Designing a minibinder against nitrogen regulatory protein P-II

The starting design is a 79-residue minibinder that lays a helix, several strands and their loops across the strands and neighbouring loops of its target, bacterial nitrogen regulatory protein P-II. All structures and binding effects here are computed, not measured.

Target: MKNEKKLKMVITIVTTEKTEEVIQALRREGVDGWSITRGRGTSLQSYKELWGMRIEPEKELILTLVPEEMAQKVMNAAVAAGELEKPGNGLSLIIDVENATGKIFG

Starting design: MSLEEVAKKKARDIVEDLEAMAERLGADSIRIKVTLEKEGDEYVIRFTFEGPTNATTLTVRVFRDEDGNVEARFEVEPS

Predicted starting complex, target first:
């Protein structure tokens, strides 16, 4: 019965300060696995200019796969926990994915 | 570790994490295309996630900042 469920991916990019809150929110929704990659925002130059040598906002990329029926609740939880409606805090979105046998890797 | 090796490791780690998640959810894998290219002084990883009617590209750019630290930038292009 392995191919009966449709999967979605929830992609969240969030400020580092909010990452733990996002992860905890995902756990509360029943998510038990994720991939986290650390990075920085795209506006590094403007932050340096505004604050001299002040720290650029760090971002983390959080990827998780969920059954389709969970996707909206998971995204909503990430948006709330990460305060993603505030400018500069990040984004979250749901994308479609298909199952495959094997993978294409470049 | 060189910038190229950092980029390769990030790409590999993400794919391994996604494959483990897919397996726990009862799938063998997901449809994903991954490329790594050098663009100027940056290494660019592009993940293309294919859905039934669309595709989404997640781009991870790996670079050194002005202080020499290895950093990454993220960009998502939904379809």
């Amino acid at each position: 019965m392995k191919n009966e469920k449709k999967l979605k991916m929830v992609i969240t990019i969030v400020t580092t300060e909010k990452t733990e809150e996002v992860i905890q929110a995902l756990r509360r929704e029943g998510v038990d696995g994720w991939s986290i990659t650390r990075g920085r925002g795209t506006s590094l130059q403007s932050y340096k200019e505004l604050w001299g040598m002040r720290i650029e906002p760090e971002k983390e990329l959080i990827l998780t796969l969920v059954p389709e029926e969970m996707a909206q609740k998971v995204m909503n939880a990430a948006v709330a926990a990460g305060e993603l409606e505030k400018p500069g805090n990040g984004l979250s979105l749901i994308i479609d994915v298909e199952n495959a046998t094997g993978k294409i890797f470049g | 570790m060189s910038l190229e090796e950092v980029a390769k490791k990030k790409a590999r780690d993400i794919v391994e994490d996604l494959e483990a998640m897919a397996e726990r959810l009862g799938a063998d894998s997901i449809r994903i295309k991954v490329t790594l290219e050098k663009e100027g002084d940056e290494y660019v990883i592009r993940f293309t996630f294919e859905g039934p009617t669309n595709a989404t590209t997640l781009t991870v750019r790996v670079f050194r900042d002005e202080d020499g630290n290895v950093e990454a930038r993220f960009e998502v292009e939904p379809s």

Each trial mutates the working design, the best so far, and is compared with it. Residues belong to the binder unless marked as the target's.

Trial 1. What happens with R31->H/F49->T, in a loop and strand 2?

Result: Predicted affinity is far lower. H31 keeps the backbone hydrogen bond to target E98 but loses the salt bridge. Small, polar T49 still touches target I95 but leaves M9. Either loss could be responsible.

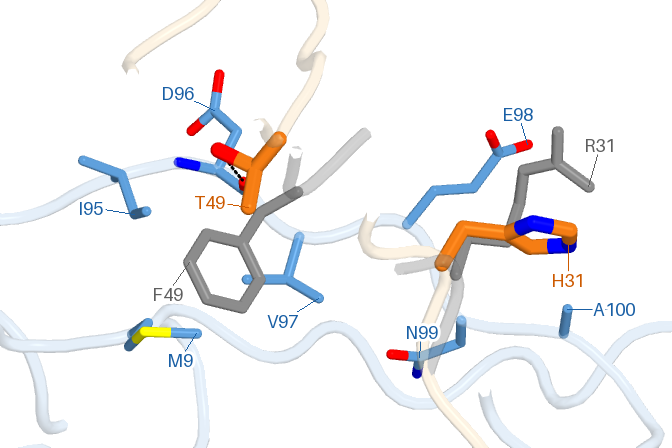
R31->H/F49->T near target M9, I95 and E98, with old side chains gray, new ones orange and target residues blue. Throughout, dashed lines are the polar contacts of just the one model drawn; some don't hold up in repeat predictions, and the text doesn't count them.

Trial 2. How does F74->V, in strand 4, fare?

Result: It underperforms badly in silico. The phenylalanine reached target I13, T37 to G39 and K59 to L61. Valine retains only L61, and the pose shifts, suggesting that this site needs a large hydrophobic group.

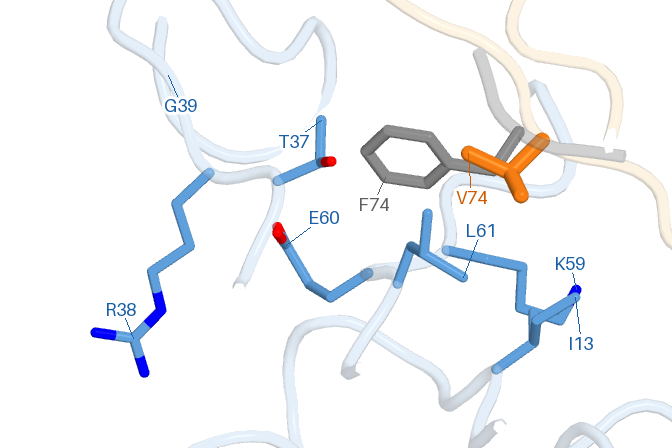
F74->V with target I13, T37, K59 and L61.

Trial 3. What follows from E19->D/A72->F, in the helix and strand 4?

Result: Predicted affinity is higher, and this becomes the working design. D19 gives up the salt bridge to target K103. F72 keeps its backbone bond to target R40 and now rests against T37, which the binder's K10 also engages. The added packing may outweigh the lost charge pair, though neither mutation is tested alone.

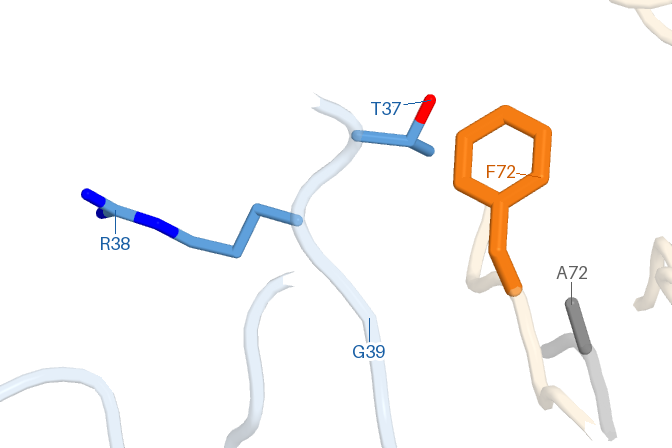
A72->F with target T37, R38 and G39.

Trial 4. What about K10->H/L18->F/R31->H/N54->H, across the helix and loops?

Result: The variant falls far behind in silico. H10 preserves the hydrogen bond to target T37, and F18 extends from target M9 to L63 and L65. However, H31 trades side-chain contact with target E98 for A100, and H54 loses the hydrogen bond to target D96. A larger hydrophobic footprint evidently does not guarantee a gain.

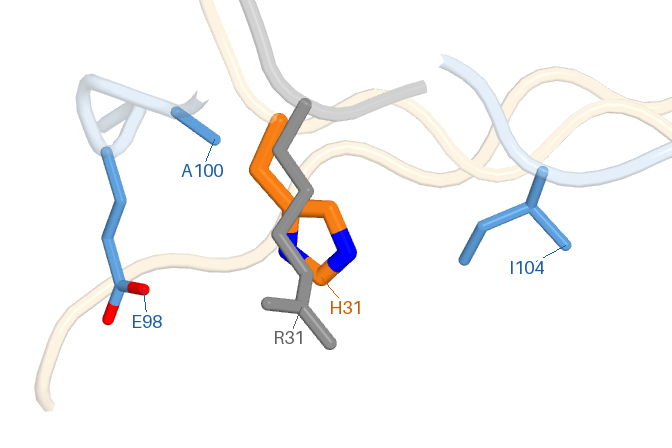
R31->H with target E98, A100 and I104.

Trial 5. How does the design respond to D17->P/F49->L/L58->A/E75->R, in the helix and strands?

Result: Predicted affinity is much lower. P17 cannot hydrogen-bond to target S35 and may distort the helix. A58 is too short to reach target L61 and L63. L49 still meets target M9 and I95, and position 75 stays peripheral, so the proline and alanine are the likelier culprits.

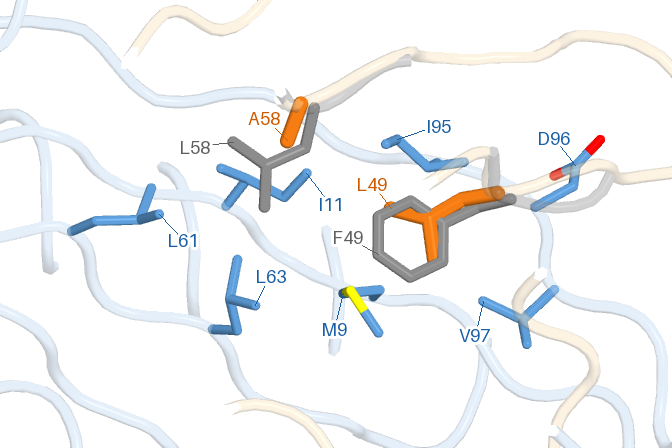
F49->L/L58->A with target M9, L61, L63 and I95.

Trial 6. What do I30->M/F49->R, in a loop and strand 2, do?

Result: They underperform by a wide margin in silico. M30 keeps contact with target L65 and V97, but R49 abandons target M9 and I95 for D96, and neighbouring hydrogen bonds disappear. A charged group probably suits this hydrophobic patch poorly.

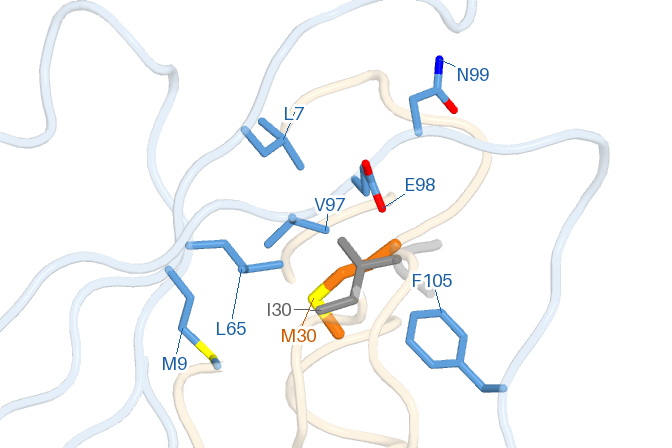
I30->M with target L7, M9, L65 and V97.

Trial 7. What comes of G51->A/P52->K/L58->P/F74->Y, in a loop and strands 3 and 4?

Result: The variant greatly underperforms in silico. It cannot be placed reliably on the target, so contacts offer no explanation. Replacing a loop's glycine and proline while putting proline into a strand could disturb the fold.

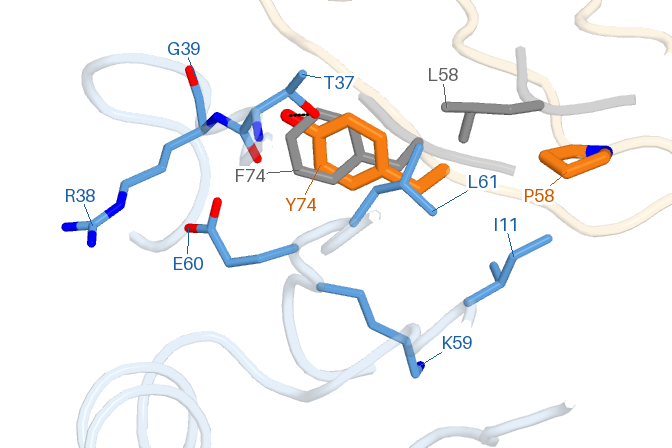
F74->Y/L58->P with target I11, T37 and L61.

Trial 8. How does I30->V/R73->Y, in a loop and strand 4, compare?

Result: Predicted affinity is about the same, so the working design stays. The smaller V30 still reaches target L65 and V97. Y73 exchanges a salt bridge with target E56 for packing against R40 and G41.

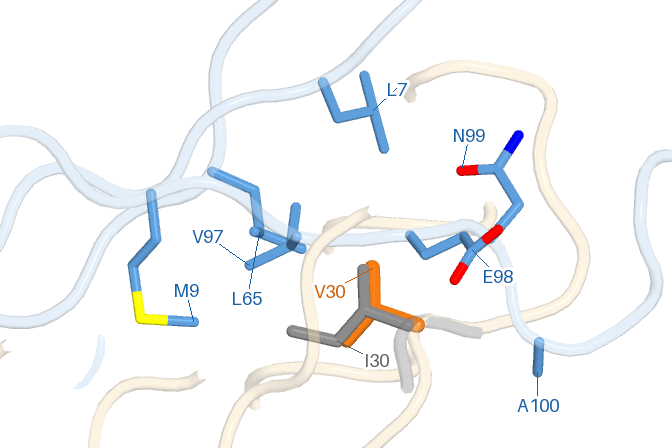
I30->V with target L65 and V97.

Trial 9. And I30->A on its own?

Result: Predicted affinity is lower. Alanine loses target L65 and V97, which isoleucine, methionine and valine all reach. A new backbone bond to target T101 apparently cannot replace that hydrophobic contact.

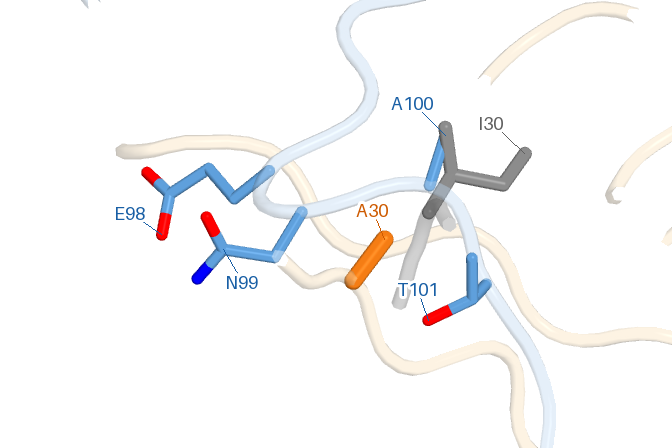
I30->A with target E98 to T101, the old binder overlaid on the new pose.

Trial 10. What happens with D28->K/E75->Q, in a loop and strand 4?

Result: The variant roughly ties in silico and is not kept. K28 loses contact with target T101, while Q75, like the glutamate, only grazes target T42. Neither side chain appears to contribute much.

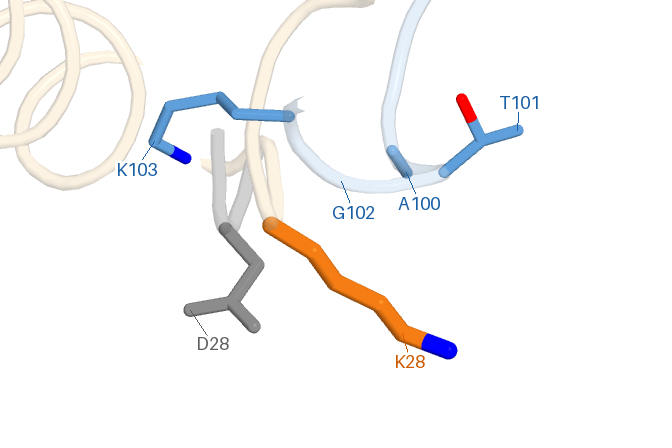
D28->K with target T101 and K103.

Trial 11. How does L58->F/E71->S, in strands 3 and 4, fare?

Result: It underperforms in silico. F58 keeps target L61 but swaps L63 for I11. S71 loses the salt bridge to target R40, although the binder's E66 forms one instead. Either the ring's fit or the altered charge pairing could be the cost.

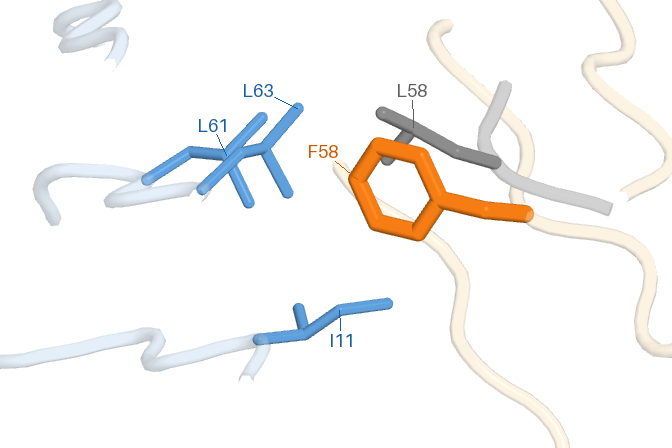
L58->F with target I11, L61 and L63.

Trial 12. What does L25->T, in the helix, do?

Result: Predicted affinity comes out lower. Leucine nestled against target L7, L65, V66 and P67, whereas threonine only skims the area. This nonpolar patch seems to need the longer, oilier side chain.

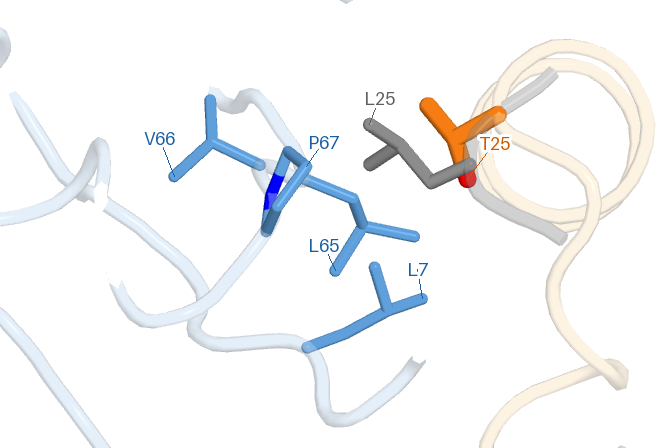
L25->T with target L7, L65, V66 and P67.

Trial 13. What about D28->T/R73->E, in a loop and strand 4?

Result: Predicted affinity is essentially unchanged, and neither is kept. T28 lets go of target T101. E73 loses the salt bridge to target E56 and merely brushes R40, G41 and Y47. Tolerating a charge reversal suggests that this bridge matters little.

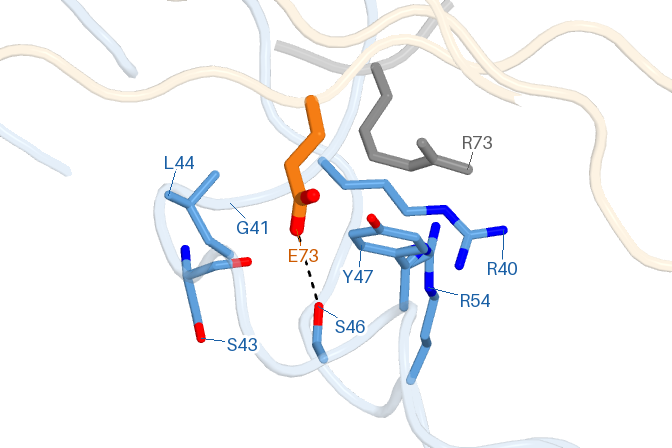
R73->E with target R40, G41 and Y47.

Trial 14. What follows from the loop mutation S29->D?

Result: It performs about equally in silico and is set aside. The backbone bond to target A100 remains, while a side-chain hydrogen bond there gives way to a salt bridge with target K103. The exchange looks even.

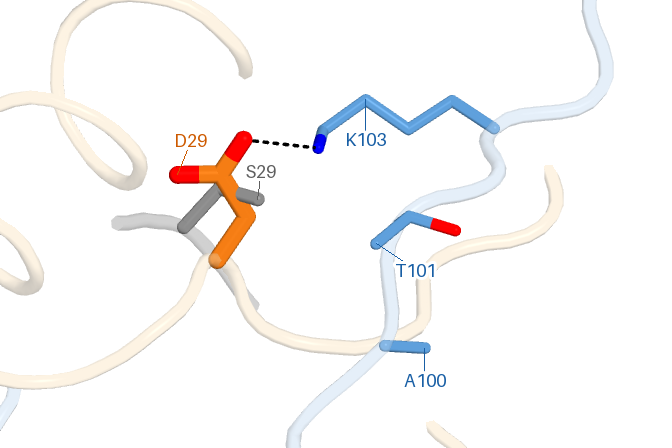
S29->D with target A100, T101 and K103.

Trial 15. How does R31->L/E50->K/L58->F/F74->Y, across a loop and strands, compare?

Result: Predicted affinity is far lower. L31 and K50 preserve their backbone bonds to target E98, but F58 loses target L63. Y74 hydrogen-bonds to target T37 and keeps L61, yet leaves R38, G39 and G41. Its hydroxyl may displace the ring, though no mutation here is isolated.

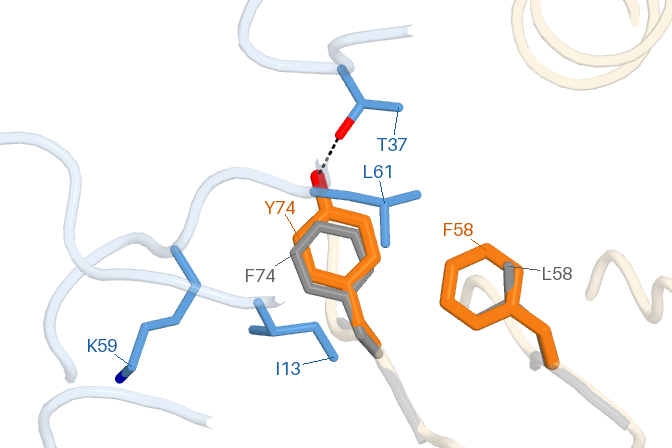
F74->Y/L58->F with target I13, T37, K59 and L61, the old binder overlaid on the new pose.

Trial 16. What comes of M21->L, in the helix?

Result: Predicted affinity hardly moves, so methionine stays. Leucine loses target S35 but covers G33, W34, T64 and L65 as before. Either hydrophobic side chain seems to serve.

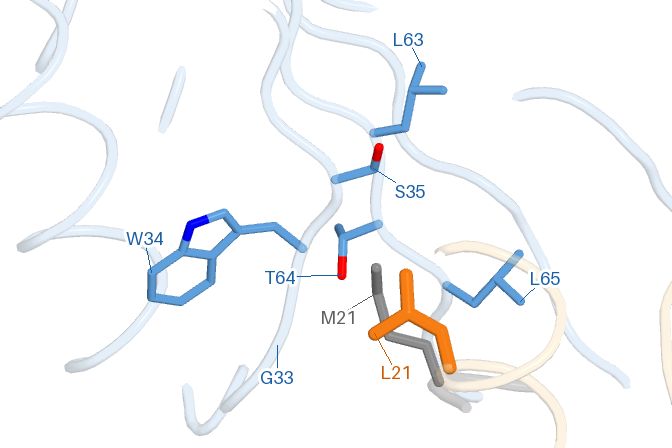
M21->L with target G33, W34, T64 and L65.

Trial 17. What does R73->Y, in strand 4, do alone?

Result: It outperforms in silico and becomes the working design. The salt bridge to target E56 gives way to a ring lying against target R40, G41 and Y47, probably a better match for this surface. The tie in trial 8 hints that I30->V offset this gain.

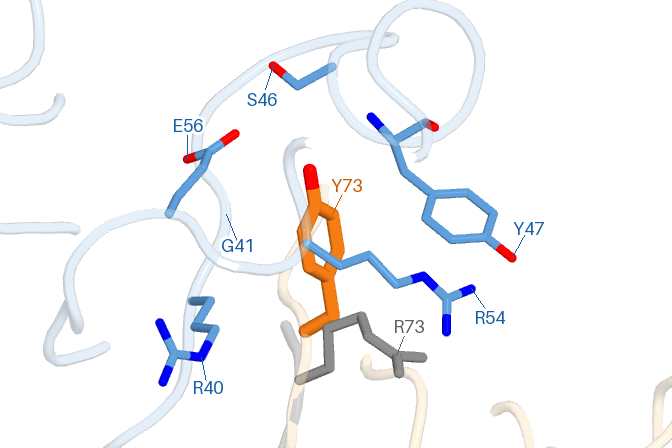
R73->Y with target R40, G41, Y47 and E56.

Trial 18. What happens with D13->E/A27->V/E50->F/F63->Y, in the helix, a loop and strands 2 and 3?

Result: Predicted affinity is higher, and all four are kept. V27 adds target L7 to its contact with N99. E13 remains off the interface, F50 keeps the backbone bond to target E98, and Y63 still leans on target R54. Valine's extra packing is a plausible contributor, but the credit cannot be divided.

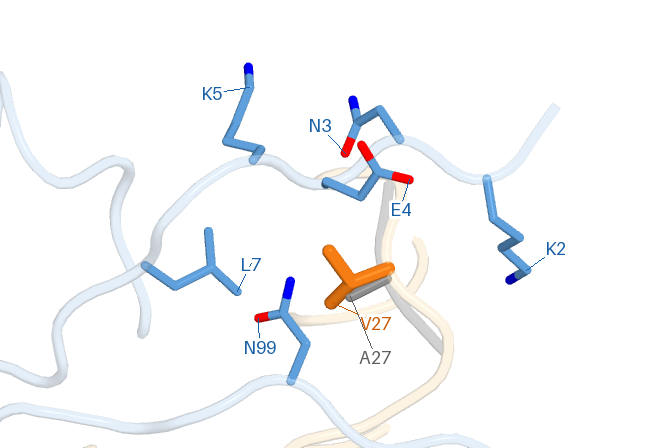
A27->V with target L7 and N99.

This last variant is the best overall, carrying D13->E/E19->D/A27->V/E50->F/F63->Y/A72->F/R73->Y. It far outperforms the starting design in silico, with a confidently predicted interface.

Final design: MSLEEVAKKKAREIVEDLDAMAERLGVDSIRIKVTLEKEGDEYVIRFTFFGPTNATTLTVRVYRDEDGNVEFYFEVEPS

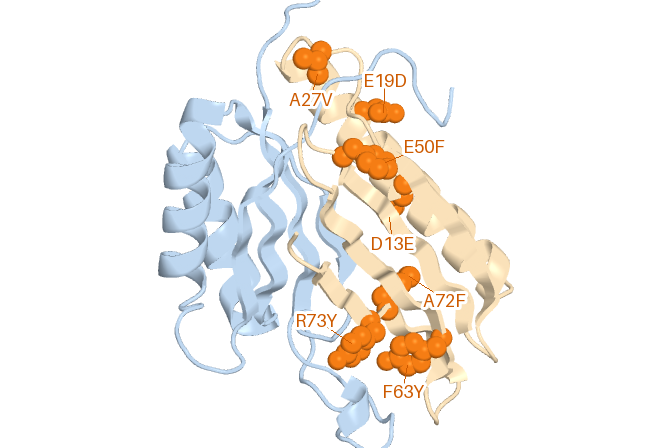
The final complex, with the target pale blue, the binder pale orange and side chains that differ from the start as orange spheres.

What does this target want from a binder? The predictions favor hydrophobic coverage of its strands. Single mutations support phenylalanine at 74 against target I13 and L61, leucine at 25 against target L7 and P67, isoleucine at 30 against target L65 and V97, and methionine or leucine at 21. They also support tyrosine at 73, beside target R40 and G41.

Grouped mutations give weaker evidence for keeping F49 over target M9 and I95, L58 over target L61 and L63, and R31 beside target E98, and for adding F72 and V27. Backbone hydrogen bonds to target R40, E98 and A100 frame the final interface, while positions 28, 29 and 75 appear tolerant. The predictions discourage shrinking the hydrophobic anchors, making them polar or charged, and putting proline into the helix or strands.